# A nanobody interface on a bacterial Smr domain-containing protein

The nanobody covered one face of a helix in its target, a bacterial Smr domain-containing protein, together with the edge of a neighboring β-strand. Alanines and a phenylalanine gave this face a nonpolar middle bordered by charged side chains, while the strand offered backbone groups for hydrogen bonding. All structures and outcomes described here were computed rather than measured, with each effect on binding inferred from a predicted model of the complex.

Target sequence: MNKYAQTPQATLDLHQHTQHQARAAVRAFLSESEHAGYNLVRIIVGRGIHSKEGPVLGDAVRALLRDADYEFRDAKIGEGAEGAIDVKL

Starting nanobody sequence: QVQLQESGGGLVQPGGSLRLSCAASGFTFSRGFYYWVRQAPEKGLEWVSTIDPSSTEIYYKDSVKGRFTVSRDNAKNTLYLQMNSLKPEDAAQYYCARMYVTPQATWYRGQGTQVTVSS

Here is the predicted structure of the unmutated complex.
Amino acid sequence: MNKYAQTPQATLDLHQHTQHQARAAVRAFLSESEHAGYNLVRIIVGRGIHSKEGPVLGDAVRALLRDADYEFRDAKIGEGAEGAIDVKL
Amino acid sequence: QVQLQESGGGLVQPGGSLRLSCAASGFTFSRGFYYWVRQAPEKGLEWVSTIDPSSTEIYYKDSVKGRFTVSRDNAKNTLYLQMNSLKPEDAAQYYCARMYVTPQATWYRGQGTQVTVSS
């Protein structure tokens, strides 16, 4: 697993997105990535120390992915300083 | 490479109407998610509207809902914004924007078109 772990082929950074903007951006990103033939992509949802939007944004993205029946898993960038979600396409 | 060219701006009186167009060239317009965004002097970039590829998920900023209508013609590779009941607060440079993944996702926009609302 770790020796052969697949690296995300594309990345979307949702820092400074509102919830409406993030929903549209994620849908656009997944559509463009599927067309490009990517199999694993990463969505960075951020982790503001005092930001209320960070937890809400991650939850909104997970809900969107579940509703659209995507396989995904939580990921951490660095030593957990940055929250991310990896999506199998 | 995707190119976006906005047009249709101009001077209009309060309560008037304008129809903005965004001509796209490059890869495939019909797969694109598009935003309309605007920027007034001394203000940041403000989201106005979103439309998905099939025109089935359309969203508007609250202050323009009911007055603006976004649409697209995939056969002509063109995005539209019909703006009715224009207010002085709507005066801005208007841009269309599309996501581009290479492999970092970024929003790409044209040079914009100016909308001026004055009596």

Residues are numbered sequentially along each chain, without an antibody numbering scheme. In the starting model, Phe33 in the binder's first complementarity-determining region (CDR1) and Met99 in CDR3 lay against the helix. Binder Glu57 and Arg98 formed salt bridges with target Arg27 and Glu32, respectively, and the CDR3 backbone paired with that of target Thr11. Each variant was made from, and compared with, the best design up to that point, called the parent sequence.

## CDR3 between helix and strand

The M99Y variant was a far poorer predicted binder than the starting design. Methionine had rested on target Ala25, Ala28 and Phe29, whereas the tyrosine variant could not be placed on the target with confidence. A rigid ring with a polar tip probably fitted badly where a flexible, nonpolar chain had been.

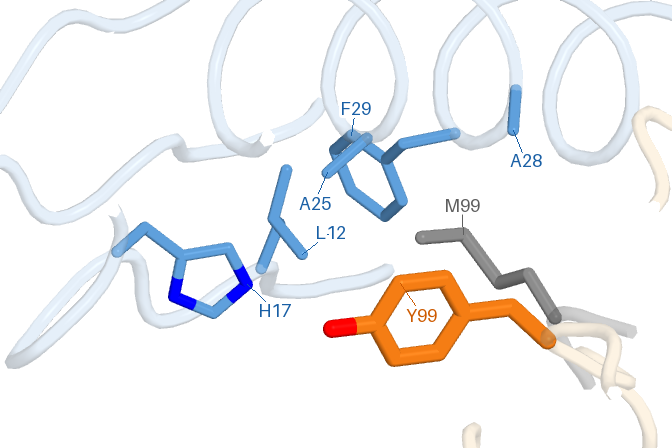
M99Y is laid onto the parent's pose near target Leu12, His17, Ala25, Ala28 and Phe29, with the old side chain gray, the new one orange and target residues blue. Each close-up shows one of several predicted models, with close polar atoms joined by dashes; the text follows the consensus of the predictions, so the two can differ.

Combining D52L with A105V lowered the ranking. Binder Asp52 in CDR2 had only grazed target Arg27, while Ala105 had shared a backbone hydrogen bond with target Thr11 and nestled against Leu12 and Phe29. The variant had no reliable binding orientation. Branched valine may have crowded the strand, although the two substitutions were not tested separately.

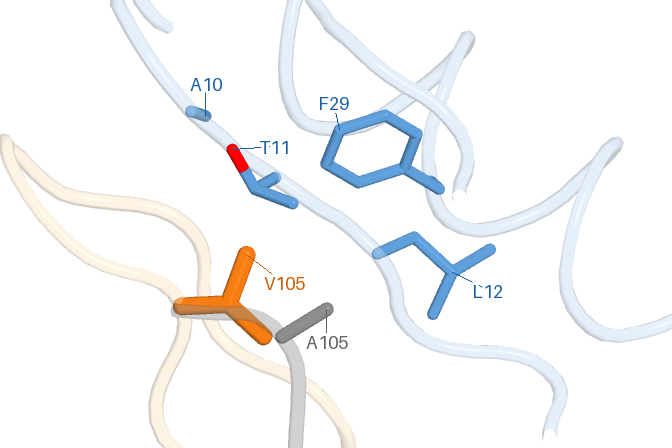
A105V is shown with target Ala10, Thr11, Leu12 and Phe29.

## CDR1 beside the helix

With G32A, the ranking was essentially unchanged, and the parent sequence was retained. Alanine, like glycine, made only marginal contact with target Glu32, so the extra methyl group apparently added little. Elsewhere, binder Tyr35 gained a hydrogen bond to the backbone of target Ala24, and binder Glu57 lost its packing against target Arg27.

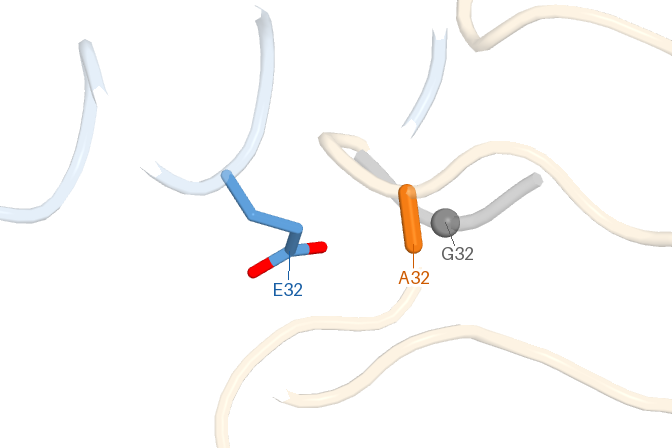
G32A is shown beside target Glu32.

The variant carrying G32S and Y100I ranked higher and became the parent sequence. Binder Ser32 formed a hydrogen bond to target Glu32, whose carboxylate is a natural partner for a hydroxyl group. Neither tyrosine nor isoleucine at binder position 100 touched the target consistently. The new bond offered a plausible explanation, but an indirect contribution from Ile100 could not be excluded.

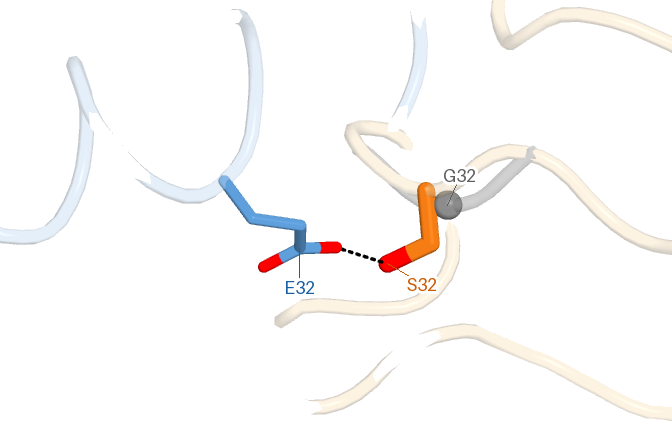
G32S is shown beside target Glu32.

## Side chains and backbone of CDR3

Together, M99Q and A105H gave a much poorer predicted binder. The parent's Met99 and Ala105 had both contacted target Phe29 and its nonpolar neighbors, and no dependable complex was obtained once they were replaced. Burying a polar amide or fitting an imidazole into the space of a methyl group could each have been costly.

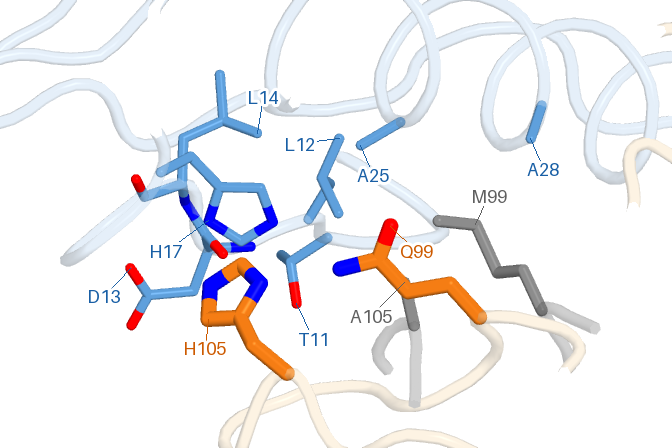
M99Q and A105H are laid onto the parent's pose near target Thr11, Leu12, Asp13, Leu14, His17, Ala25 and Ala28.

W107L produced a better predicted binder and was carried forward. In the parent, this tryptophan at the end of CDR3 had only brushed target His17 and Ala25, and leucine made no persistent contact. Binder Tyr59 gained packing against target Ala24, and binder Val101 replaced Pro103 against target Ala10. Removing the bulky ring may have let the nanobody settle differently. The hydrogen bond from binder Ser32 to target Glu32 disappeared, suggesting that it was dispensable.

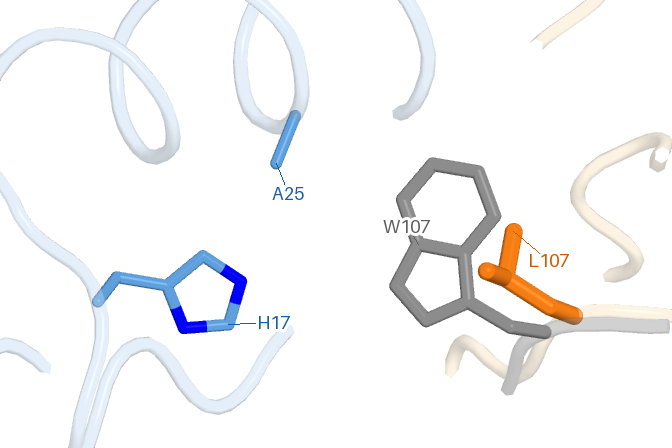
W107L is shown with target His17 and Ala25.

The T102G variant also ranked higher, and it became the parent sequence. Threonine had lacked a stable target contact, but Gly102 formed a backbone-to-backbone hydrogen bond with target Thr11, replacing the one from binder Pro103. Glycine permits backbone angles that threonine disfavors, which probably helped the loop meet the strand. Binder Val101 exchanged its contact with target Ala10 for one with Glu32, and binder Tyr59 reached target Arg23.

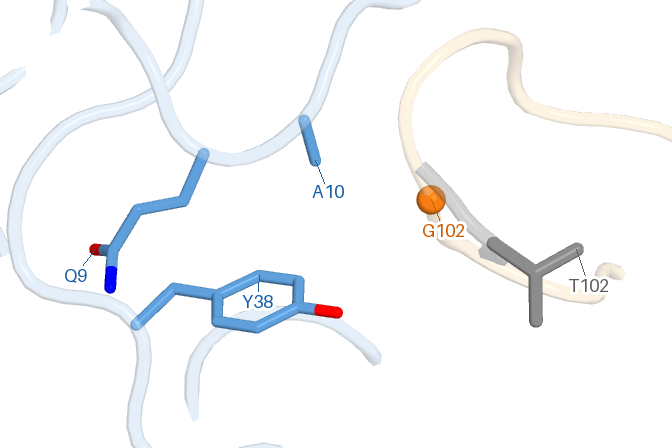
T102G is shown with target Gln9, Ala10 and Tyr38.

M99L left the ranking about level and was not adopted. Leucine kept methionine's contacts with target Ala28 and Phe29 while giving up Ala25. A nonpolar side chain of similar volume appeared sufficient, provided that it reached the first two residues.

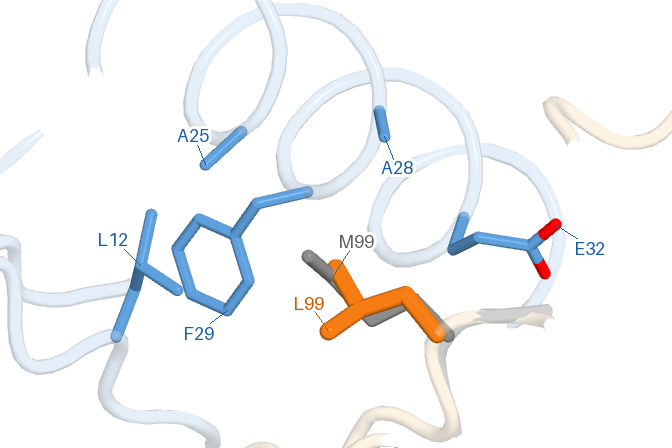
M99L is shown among target Leu12, Ala25, Ala28, Phe29 and Glu32.

The M99I substitution ranked far lower than the parent sequence. Isoleucine kept only target Ala25 and lost Ala28 and Phe29, the reverse of leucine's pattern. A restored backbone bond between binder Pro103 and target Thr11 did not compensate. Because leucine and isoleucine are isomers, the comparison pointed to shape: branching at the β-carbon probably kept the side chain from lying along the helix.

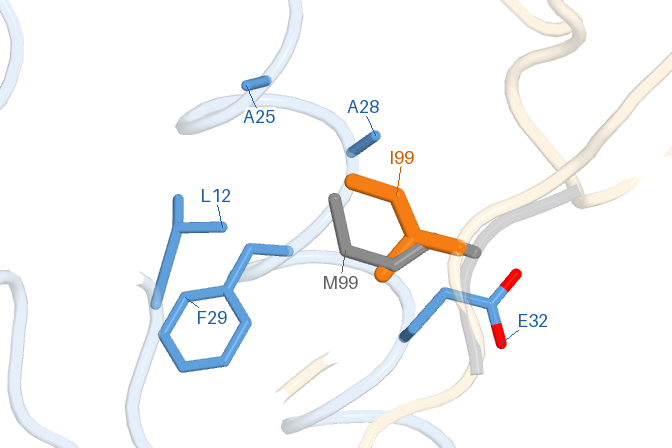
M99I is shown among target Leu12, Ala25, Ala28, Phe29 and Glu32.

## CDR1 and the helix face

Pairing F33A with Q104Y yielded a far poorer predicted binder. Phe33 had covered target Arg27, Ala28 and Ser31, whereas alanine scarcely reached Ala28. Binder Tyr104 leaned on target Thr11, where glutamine had only skimmed Thr11 and Asp13, and binder Pro103 regained its backbone bond. Along the helix, binder Tyr35 lost contact with target Ala28, binder Trp47 with target His20, and the salt bridge to target Arg27 broke. This variant alone could not assign the loss to either substitution.

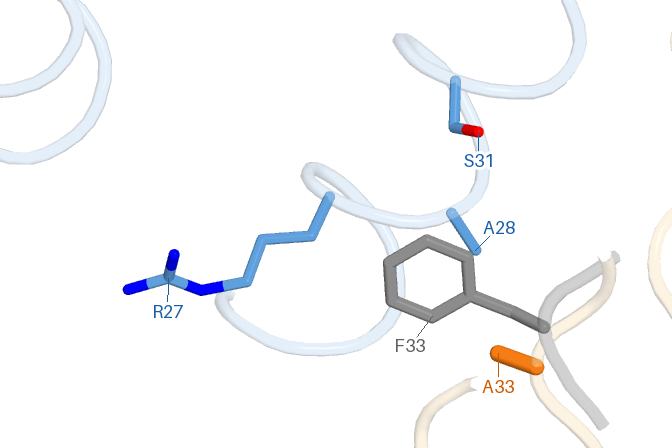
F33A, from the variant also carrying Q104Y, is shown with target Arg27, Ala28 and Ser31.

F33A by itself also ranked far lower. Alanine packed against target Ala28 but could not span Arg27 and Ser31 as the ring had. Removing the ring was therefore enough to cause a large drop without Q104Y.

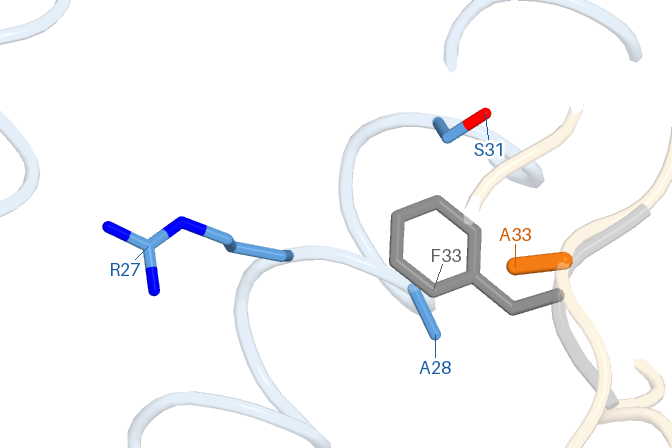
The single substitution F33A is shown with target Arg27, Ala28 and Ser31.

A variant with F33Y and M99L was a much poorer predicted binder. Tyr33 touched the same three target residues as phenylalanine, and Leu99 again held target Ala28 and Phe29. Binder Tyr59 traded packing on target Arg23 for a hydrogen bond to Arg27. These contacts did not explain the drop. Since M99L alone had been neutral, the likely cause was the added hydroxyl group, either by itself or in combination with leucine.

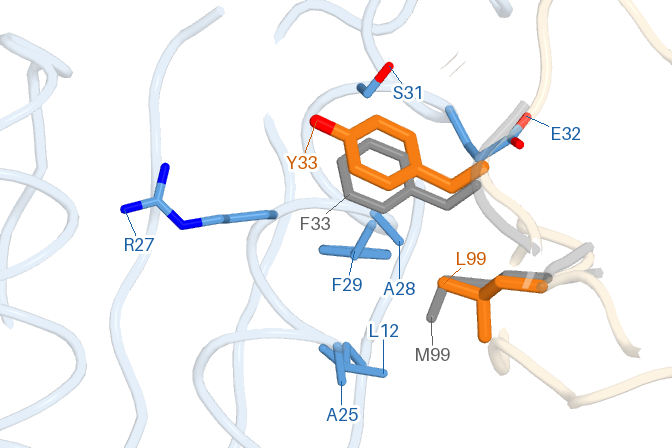
F33Y and M99L are shown with target residues including Arg27, Ala28, Phe29 and Ser31.

When F33A was combined with M99L, the design ranked far below its parent. Ala33 hardly touched target Ala28, and Leu99 lay against target Leu12 and Phe29, away from both helix alanines that methionine had contacted. Binder Tyr35, Tyr59 and Val101 lost contacts with target Ala28, Arg23 and Tyr38, respectively. Added hydrogen bonding from binder Pro103 to target Thr11 evidently could not make up for the missing ring.

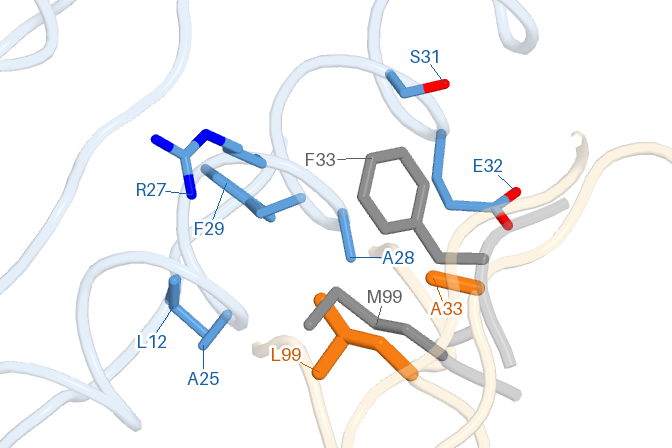
F33A and M99L are shown with target residues including Leu12, Arg27, Ala28, Phe29 and Ser31.

The F33W variant ranked about equally with the parent sequence, so phenylalanine stayed. Tryptophan preserved the packing on target Arg27, Ala28 and Ser31, and added a hydrogen bond to Ser31 and a backbone hydrogen bond to Glu32. The site apparently accepted a larger ring, although the extra bonds brought no clear predicted benefit.

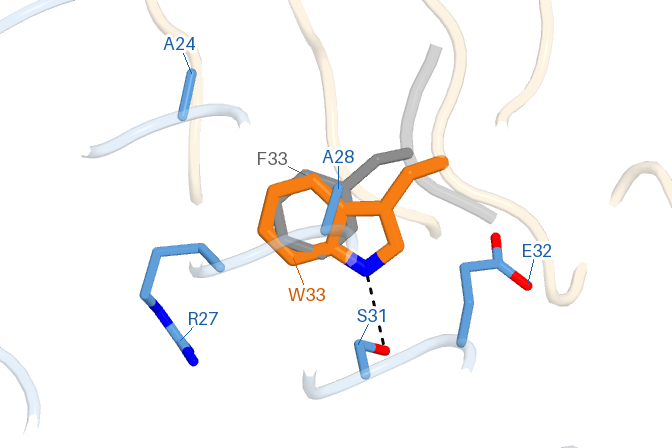
F33W is shown with target Ala24, Arg27, Ala28, Ser31 and Glu32.

Introducing R31K and Y34M gave a better predicted binder, and both entered the parent sequence. Lysine, like arginine, only grazed target Ser31 and His35, and neither residue at binder position 34 made steady target contact. Binder Pro103 gained a backbone hydrogen bond to target Thr11. Contacts at the substituted positions did not account for the improvement, and neither substitution could be credited alone.

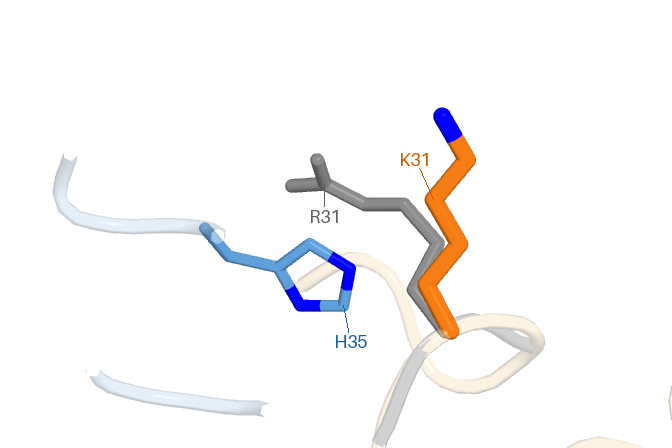
R31K is shown beside target His35.

F33V ranked far lower than this parent. Valine retained target Ala28 but lost Arg27 and Ser31. Binder Tyr59 also left target Arg23, and binder Asp62 lost its hydrogen bond to target His20. As with alanine, nonpolar character seemed insufficient without the reach of a ring.

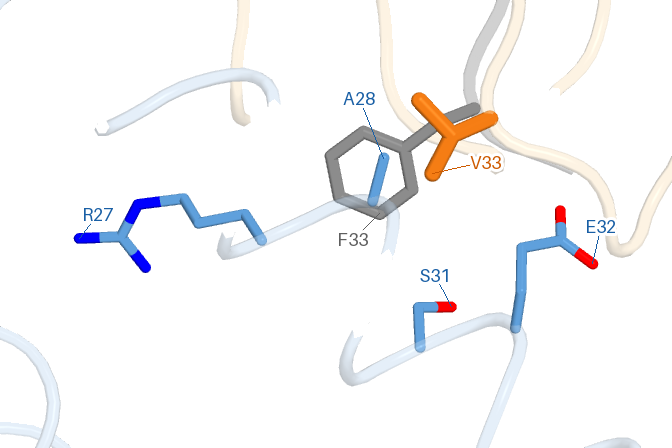
F33V is shown with target Arg27, Ala28, Ser31 and Glu32.

## The interface as a whole

The best design carried R31K, G32S, Y34M, Y100I, T102G and W107L. It ranked far higher than the starting nanobody, and its interface was predicted with confidence.

Final nanobody sequence: QVQLQESGGGLVQPGGSLRLSCAASGFTFSKSFMYWVRQAPEKGLEWVSTIDPSSTEIYYKDSVKGRFTVSRDNAKNTLYLQMNSLKPEDAAQYYCARMIVGPQATLYRGQGTQVTVSS

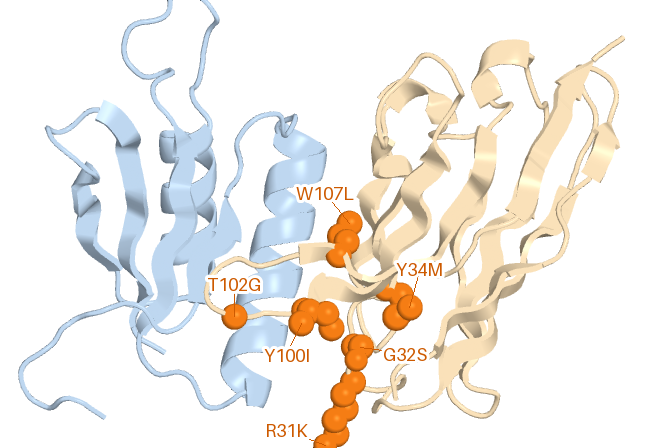
The final complex is shown with the target pale blue, the binder pale orange and the side chains that differ from the start as orange spheres.

On the helix, the predictions favored phenylalanine or tryptophan at binder position 33, spanning target Arg27, Ala28 and Ser31, and methionine or leucine at position 99, reaching target Ala28 and Phe29. Around this center, binder Glu57 and Arg98 paired with the opposite charges of target Arg27 and Glu32. Binder Tyr35, Trp47, Thr50, Tyr59 and Val101 extended the packing, and Asp62 hydrogen-bonded to target His20.

At the strand, the predictions favored backbone hydrogen bonds to target Thr11 from binder positions 102, 103 and 105, with glycine at 102 and a small alanine retained at 105. At the margin, they preferred leucine to tryptophan at binder position 107.

The clearest binder residues to avoid in these models were alanine or valine at 33 and isoleucine or tyrosine at 99. Tyr33, Leu52, Gln99, Val105 and His105 were also suspect, although each appeared only alongside another substitution.